The binder in this exercise, a nanobody, covers a largely helical patch on a response regulator receiver protein from Colwellia. Hydrophobic side chains lie along the helices, and the neighbouring loops add polar and acidic groups.

Target sequence: MIKVMLVDDSPVILSVIESIIRTEVKHDIELLPFLDPSLAKEKFLNISPDFVITDIDMPNVSGFELIEYIKSVASIPILAMSGSSFDDNCTDTILHCSTLYGADHKILKSELSEKFSELVTEIITTL

Starting nanobody: DVQLQASGGGSVQAGGSLRLSCVASQNFSSKTILGWYRQVPGSQRERVALIFQGEPRYAGSVEGRFTISRDNAKNSIYLQMNNLKPEDSAVYYCRALGPRDYWGQGTQVTVSS

Predicted complex (target, then binder):
Amino acid sequence: MIKVMLVDDSPVILSVIESIIRTEVKHDIELLPFLDPSLAKEKFLNISPDFVITDIDMPNVSGFELIEYIKSVASIPILAMSGSSFDDNCTDTILHCSTLYGADHKILKSELSEKFSELVTEIITTL
Amino acid sequence: DVQLQASGGGSVQAGGSLRLSCVASQNFSSKTILGWYRQVPGSQRERVALIFQGEPRYAGSVEGRFTISRDNAKNSIYLQMNNLKPEDSAVYYCRALGPRDYWGQGTQVTVSS
């Protein structure tokens, strides 16, 4: 059983990712979704997840703060997500910046249906 | 406890120019993304321009017309807006996105035809 902490302030994105994991990822996953990045940060040590998936653009606690915190207390992979308008000219900057805070992987929200299950499977097999 | 103060908005006719300024109460690290967003009533805020480590990026709708710049000595970022269109009318917000997420209070831009 692999614990995955998932943080995104969009209930729709949480539901999409849950569905992809349930239908397309063969590994046994305990998915722990959080709408509130502050709560995710607060609960992180108690949950002790094996893998974190987080959005960047979130209120109160940004994904950058969460990534930096997690990397200061744990050595686990972090997948950063970002979404923007259909014109993604600025999204590359946000995802690139996430790697400077310690994200190990990155994905656009527009790519979830095409790339998420393969990327997550790859991350899990290298744990 | 970081304050962003945006200014420079106003009314202009289509084809005109405005320069927005945003002054921060303290400097930001090189890992901070600085930018401008805009919002029309009833819509979500949209990204207009970002600058990160000297590299600007623009929404397609403003590319070639708007220029973002940064003056580290003054803790300021700017948005030069040229060839303004009525569609550019919005409240413009500056943002500093790092471990903490800071927003300015906004400045109104109104472009009449």

Every structure and binding outcome here comes from computer prediction, and none has been measured. Residues are numbered sequentially along each chain, without an antibody numbering scheme. All mutations are in the binder, and each mutant is made from, and compared with, the best design so far, initially the starting nanobody.

I33D changes the binder's Ile33, in CDR1, which rests against the target's Phe64, Thr93, Ile94 and Cys97. Is it true that predicted binding weakens? True, and by a lot. The mutant cannot be placed on the target with confidence. Aspartate probably loses the hydrophobic packing and brings a charge into a spot where water can hardly reach it.

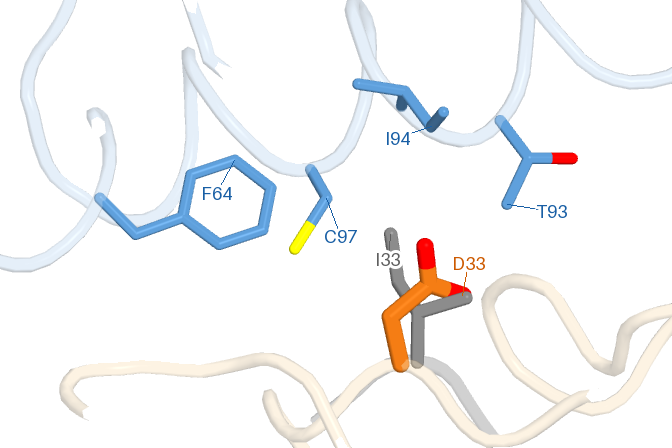
I33D, laid onto the earlier design's pose, with the old side chain gray, the new one orange and the target's Phe64, Thr93, Ile94 and Cys97 blue. Each close-up shows one of several predicted models, with close polar atoms joined by dashes; a bond that most other predictions lack is treated as absent in the text.

T32V alters CDR1's Thr32, which only grazes the target's Tyr101. Is predicted binding increased, decreased or unchanged? Essentially unchanged, so the mutation is not kept. Valine, similar in shape but without the hydroxyl, makes the same faint contact.

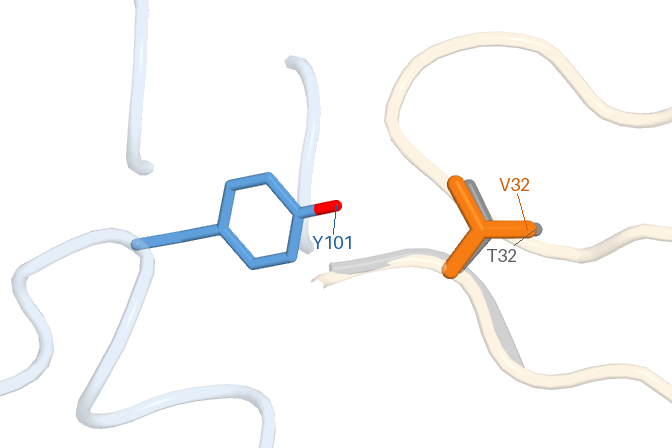
T32V beside the target's Tyr101.

K31G comes with G98N. In CDR1, Lys31 lies against the target's Leu100 and Tyr101, hydrogen bonding to the Leu100 backbone and, through its own backbone, to Tyr101. In CDR3, the Gly98 backbone hydrogen bonds to the target's Ser62. Does the pair raise, lower or preserve predicted binding? It lowers it sharply, and no reliable pose emerges. Removing the lysine side chain or crowding the glycine site could each be responsible.

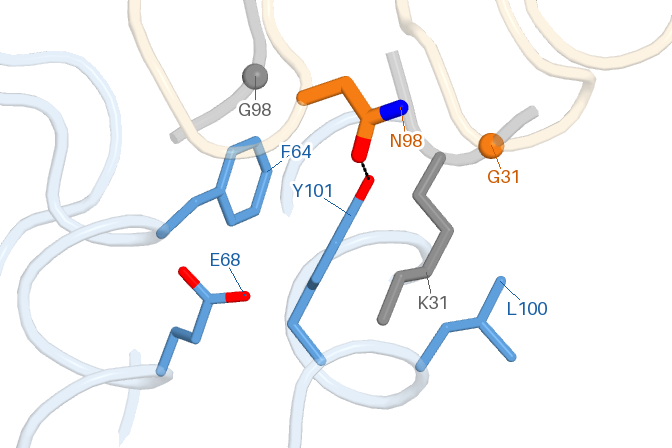
K31G and G98N with the target's Phe64, Glu68, Leu100 and Tyr101.

K31R replaces the same lysine, next to the target's Leu100 and Tyr101. Is modelled binding tighter, looser or the same? About the same, and lysine stays. Arginine retains both hydrogen bonds and the packing on Tyr101, though not the packing on Leu100. One long, positive hydrogen bond donor can apparently stand in for another.

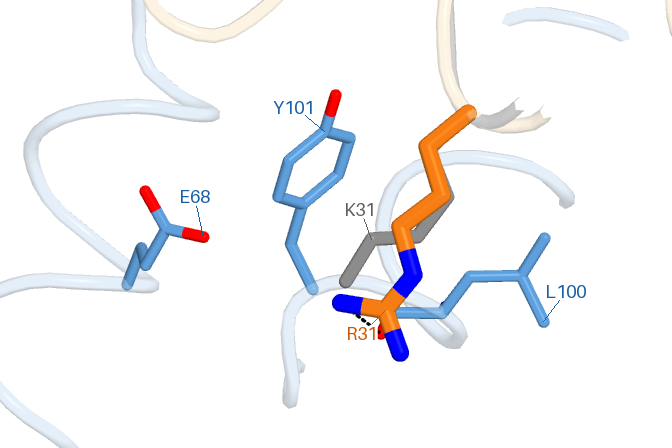
K31R near the target's Glu68, Leu100 and Tyr101.

K31M and G98I change the binder's partners for target Leu100, Tyr101 and Ser62. Is this mutant predicted to bind less well? Yes, far less well, and its position on the target is uncertain. Methionine has lysine's reach but cannot donate its side-chain hydrogen bond, while branched isoleucine restricts a backbone that glycine leaves flexible. The two effects cannot be separated.

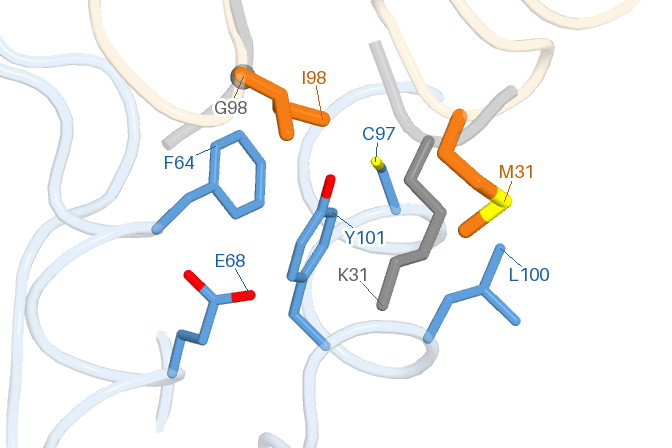
K31M and G98I with the target's Phe64, Glu68, Cys97, Leu100 and Tyr101.

L50P and F52W both fall in CDR2. Leu50 touches the target's Cys90 and Ile94, and Phe52 covers its Thr93, His96, Cys97 and Leu100. Does predicted binding increase, decrease or hold? It decreases greatly, leaving no trustworthy pose. Proline may disrupt the binder's strand, or tryptophan may be too large for the site.

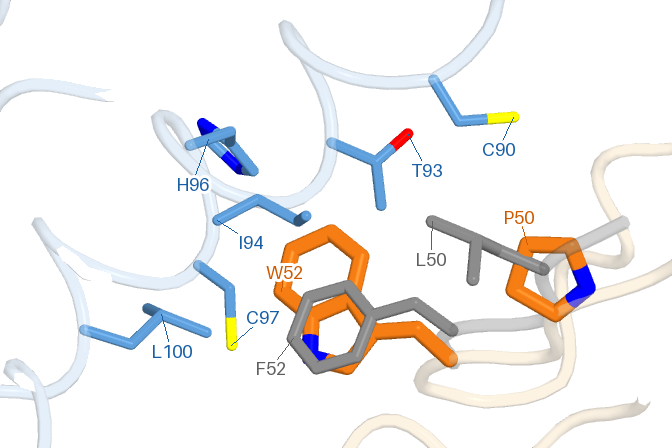
L50P and F52W facing the target's Cys90, Thr93, Ile94, His96, Cys97 and Leu100.

G98M, on its own, replaces the glycine whose backbone bonds to the target's Ser62. Does it raise, lower or preserve computed binding? It lowers it severely, with no dependable placement. This change alone is enough to do the damage, which suggests that the loop lacks room for a side chain or needs a backbone shape that glycine adopts most easily.

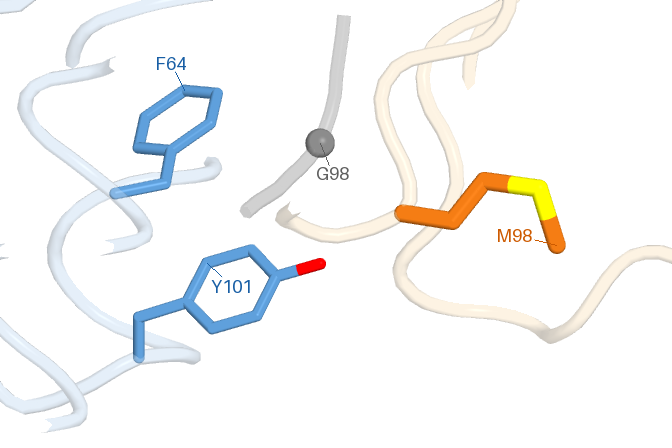
G98M near the target's Phe64 and Tyr101.

L97M changes CDR3's Leu97, which leans on the target's Phe64. What is the predicted verdict: tighter, looser or the same? Much the same, so it is set aside. Methionine touches Ser62 and Ile94 as well as Phe64, but the binder's Pro99 loses its backbone hydrogen bond to Ser62 and its contact with Glu65. The gains and losses may cancel.

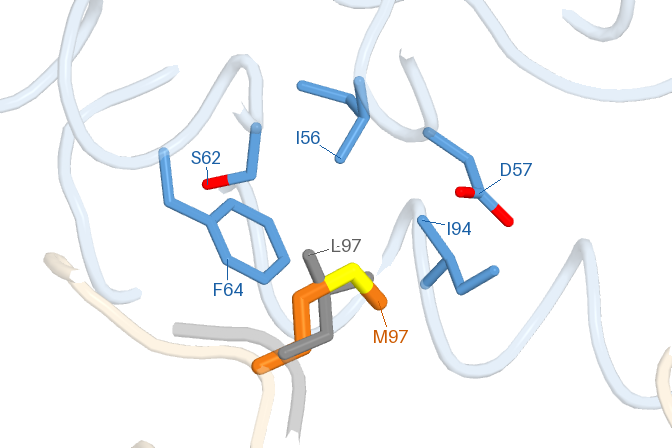
L97M among the target's Ile56, Asp57, Ser62, Phe64 and Ile94.

L50W is paired with Y58F in CDR2. Leu50 sits on the target's Cys90 and Ile94, while Tyr58 just brushes its Asn89 and Cys90. Is it true that the modelled binding gets worse? True. Trp50 retains the leucine's partners, and Phe58 skims the target's Asp87. However, the binder's Arg47 loses a hydrogen bond to Thr91, and its Arg57 no longer packs against Cys90. The bulky tryptophan may displace these neighbours, although it is not tested alone.

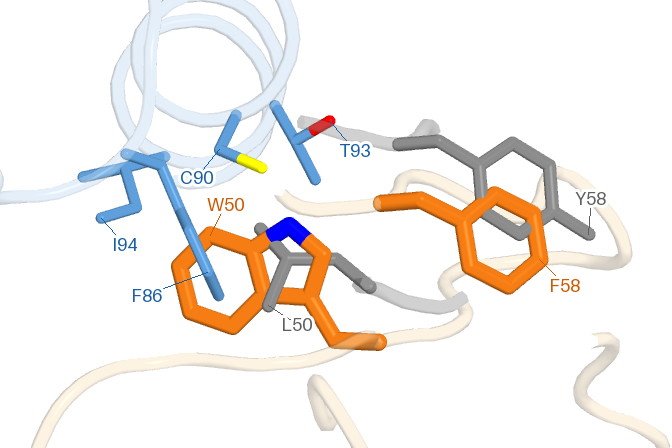
L50W and Y58F with the target's Phe86, Cys90, Thr93 and Ile94.

F52W and G98L replace the ring lying over the target's Thr93, His96, Cys97 and Leu100, and the glycine bonded to its Ser62. Is computed binding increased, decreased or unchanged? Heavily decreased, with no convincing pose. Losing Gly98 could explain this by itself, so little is learned about tryptophan.

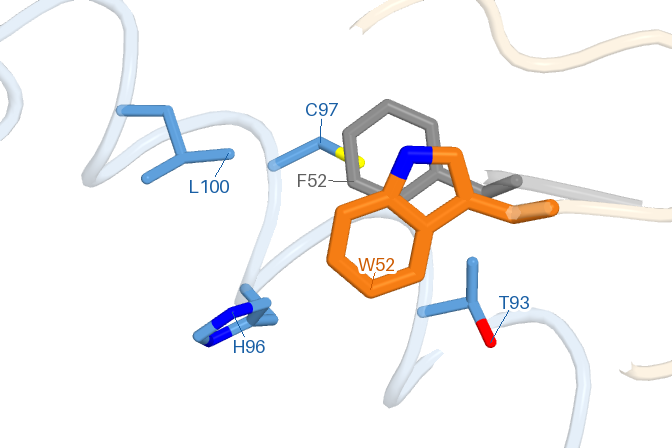
F52W against the target's Thr93, His96, Cys97 and Leu100.

Q53M accompanies G98S. Gln53, in CDR2, hardly meets the target's Leu100, and Gly98 bonds to its Ser62. Do they raise, lower or preserve predicted binding? They lower it steeply, and the binder's placement is unresolved. Since Gln53 is peripheral, the likelier cause is that even serine is unwelcome at position 98.

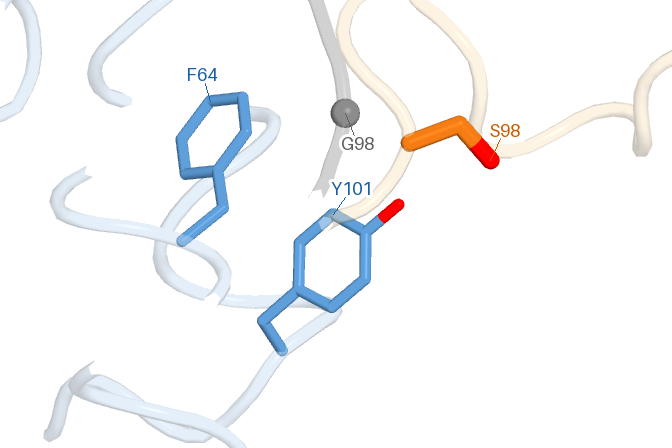
G98S near the target's Phe64 and Tyr101.

K31F replaces only the lysine that packs and hydrogen bonds at the target's Leu100 and Tyr101. Is binding expected to be tighter, looser or the same? Far looser, and no pose can be trusted. Phenylalanine is rigid and its side chain donates no hydrogen bond. Together with the arginine result, this suggests that the site prefers a flexible chain with a positive tip.

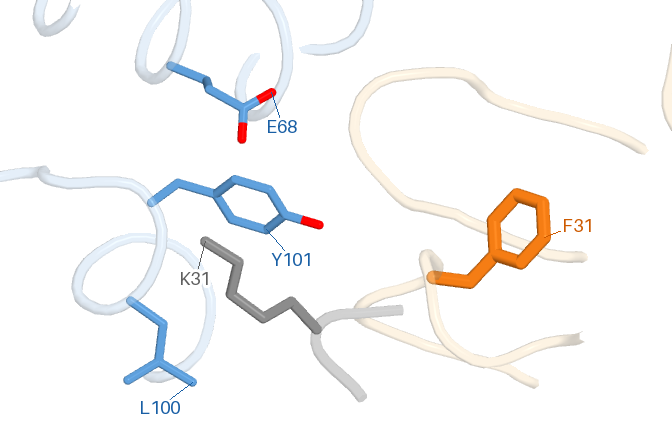
K31F, laid onto the earlier design's pose, with the target's Glu68, Leu100 and Tyr101.

A59Y changes CDR2's Ala59, in slight contact with the target's Asp87. Is the mutant predicted to bind less well? Yes, it binds less well in the model, and its pose is doubtful. So faint an original contact does not explain the loss, though a large ring may crowd this edge.

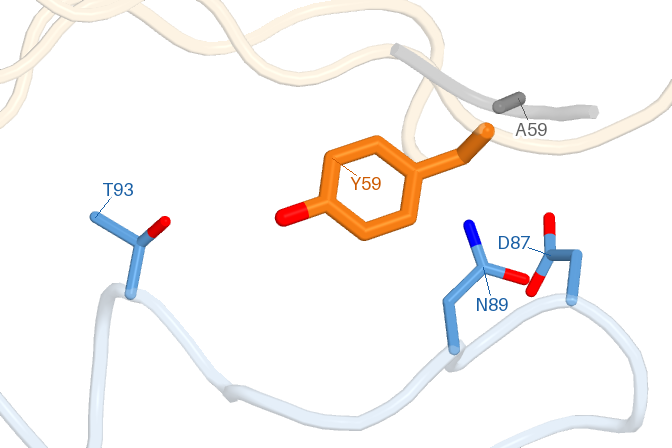
A59Y near the target's Asp87, Asn89 and Thr93.

Y58L replaces the tyrosine that brushes the target's Asn89 and Cys90. Is modelled binding increased, decreased or unchanged? Roughly unchanged, and the mutation is dropped. Leu58 makes a backbone hydrogen bond to Asn89 without evident benefit, and the aromatic ring seems dispensable.

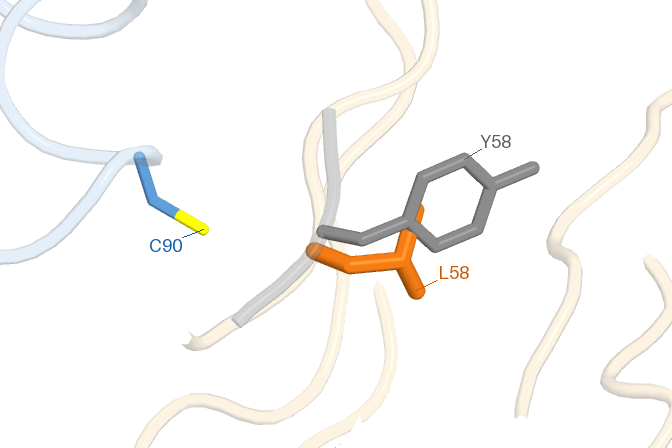
Y58L beside the target's Cys90.

Y58F now comes with R100G. Tyr58 lightly touches the target's Asn89 and Cys90, as CDR3's Arg100 does its Ser62 and Glu65. Does the pair raise, lower or preserve predicted binding? It more or less preserves it, and neither mutation is kept. Phe58 has the same light contacts, Gly100 has no lasting ones, and the binder's Pro99 leaves Glu65. This tolerance makes L50W the stronger suspect in the earlier pairing with Y58F.

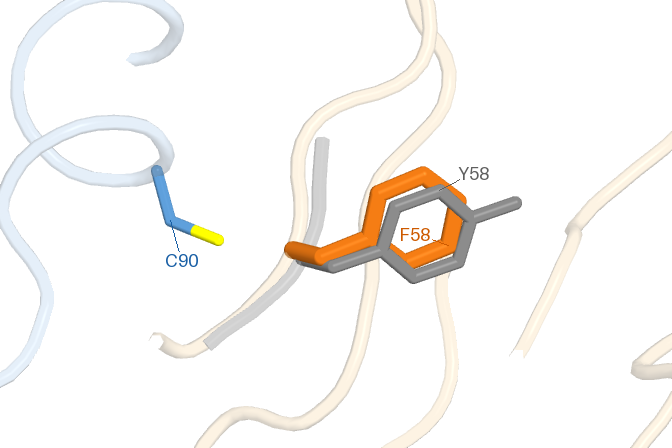
Y58F beside the target's Cys90.

L50M and L97F replace the leucine on the target's Cys90 and Ile94 and the leucine on its Phe64. Is predicted binding tighter, looser or the same? Tighter, and this mutant becomes the best design so far. Met50 adds Thr93 to the leucine's contacts, while Phe97 spreads across Ile56, Asp57, Ser62 and Phe64. A flexible methionine may follow the helix more closely, and a broad ring may better fill the space by the loops. Neither is tested alone, so the credit belongs to the pair.

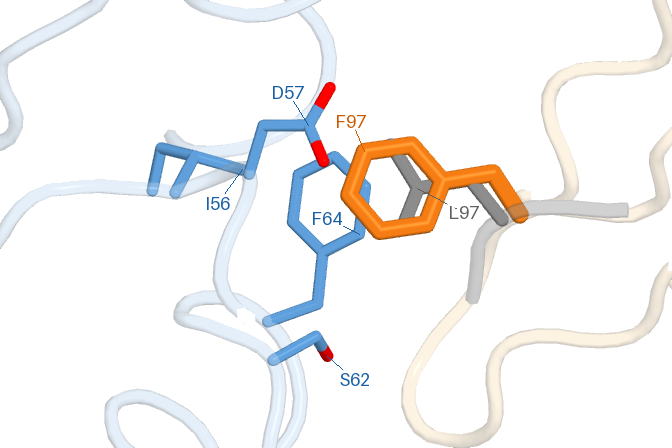
L97F among the target's Ile56, Asp57, Ser62 and Phe64.

T32V returns, now alongside Met50 and Phe97, with Thr32 only grazing the target's Tyr101. Is it true that predicted binding weakens? False: it improves, and the mutation is kept. Val32 still makes little contact with Tyr101, but the binder's Pro99 now reaches the target's Phe64. Valine's own contacts do not explain the gain; it may help position the loops. The same mutation was neutral earlier, so its effect seems to depend on the surrounding design.

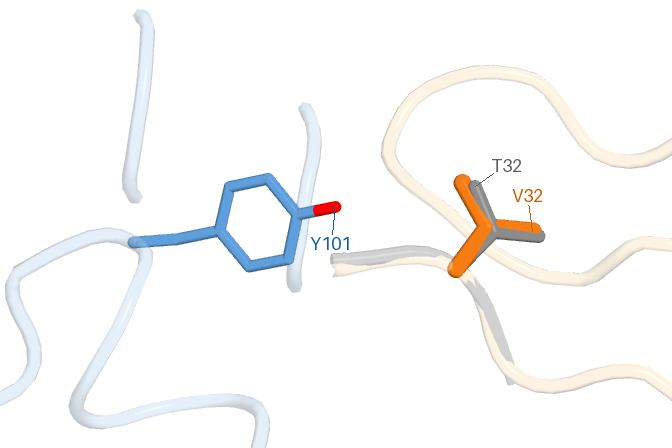
T32V next to the target's Tyr101.

The best design overall carries T32V, L50M and L97F. It is predicted to bind far better than the starting nanobody, although confidence in its modelled interface is only moderate.

Final nanobody: DVQLQASGGGSVQAGGSLRLSCVASQNFSSKVILGWYRQVPGSQRERVAMIFQGEPRYAGSVEGRFTISRDNAKNSIYLQMNNLKPEDSAVYYCRAFGPRDYWGQGTQVTVSS

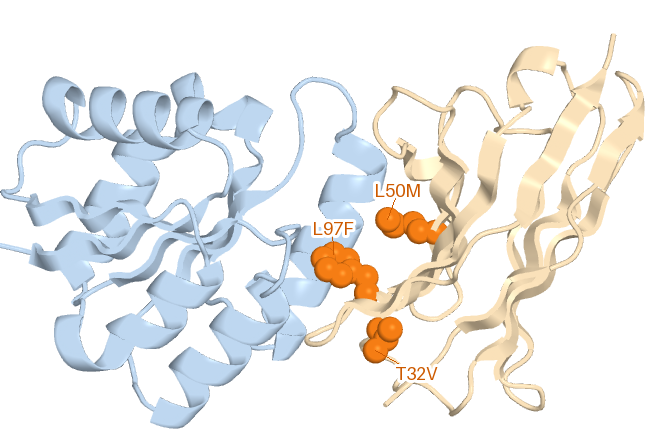
The whole final complex, with the target pale blue, the binder pale orange and the side chains that differ from the start as orange spheres.

For this target, the predictions favor hydrophobic cover over the helices. The binder's Ile33 sits on Phe64, Ile94 and Cys97, and its Phe52 on Thr93, His96, Cys97 and Leu100. Flexible Met50 and aromatic Phe97 are favored as a pair, with Val32 helpful in their company. In CDR3, Gly98 and Pro99 supply backbone hydrogen bonds to the target's Ser62, and every mutant lacking that glycine fares much worse.

Around this core, the models favor lysine or arginine at binder position 31, hydrogen bonded to the target's Leu100 backbone. The binder's Arg47 and Arg95 form salt bridges with the target's Asp57, and Arg47 also pairs with Asp87. The binder's Asp101 lies near Asp57 too, a possible repulsion. None of those three binder residues is varied here.

Binder positions 58 and 100 appear tolerant. The predictions argue against aspartate at 33, phenylalanine at 31, tyrosine at 59, any side chain at 98 and, less certainly, tryptophan or proline at 50.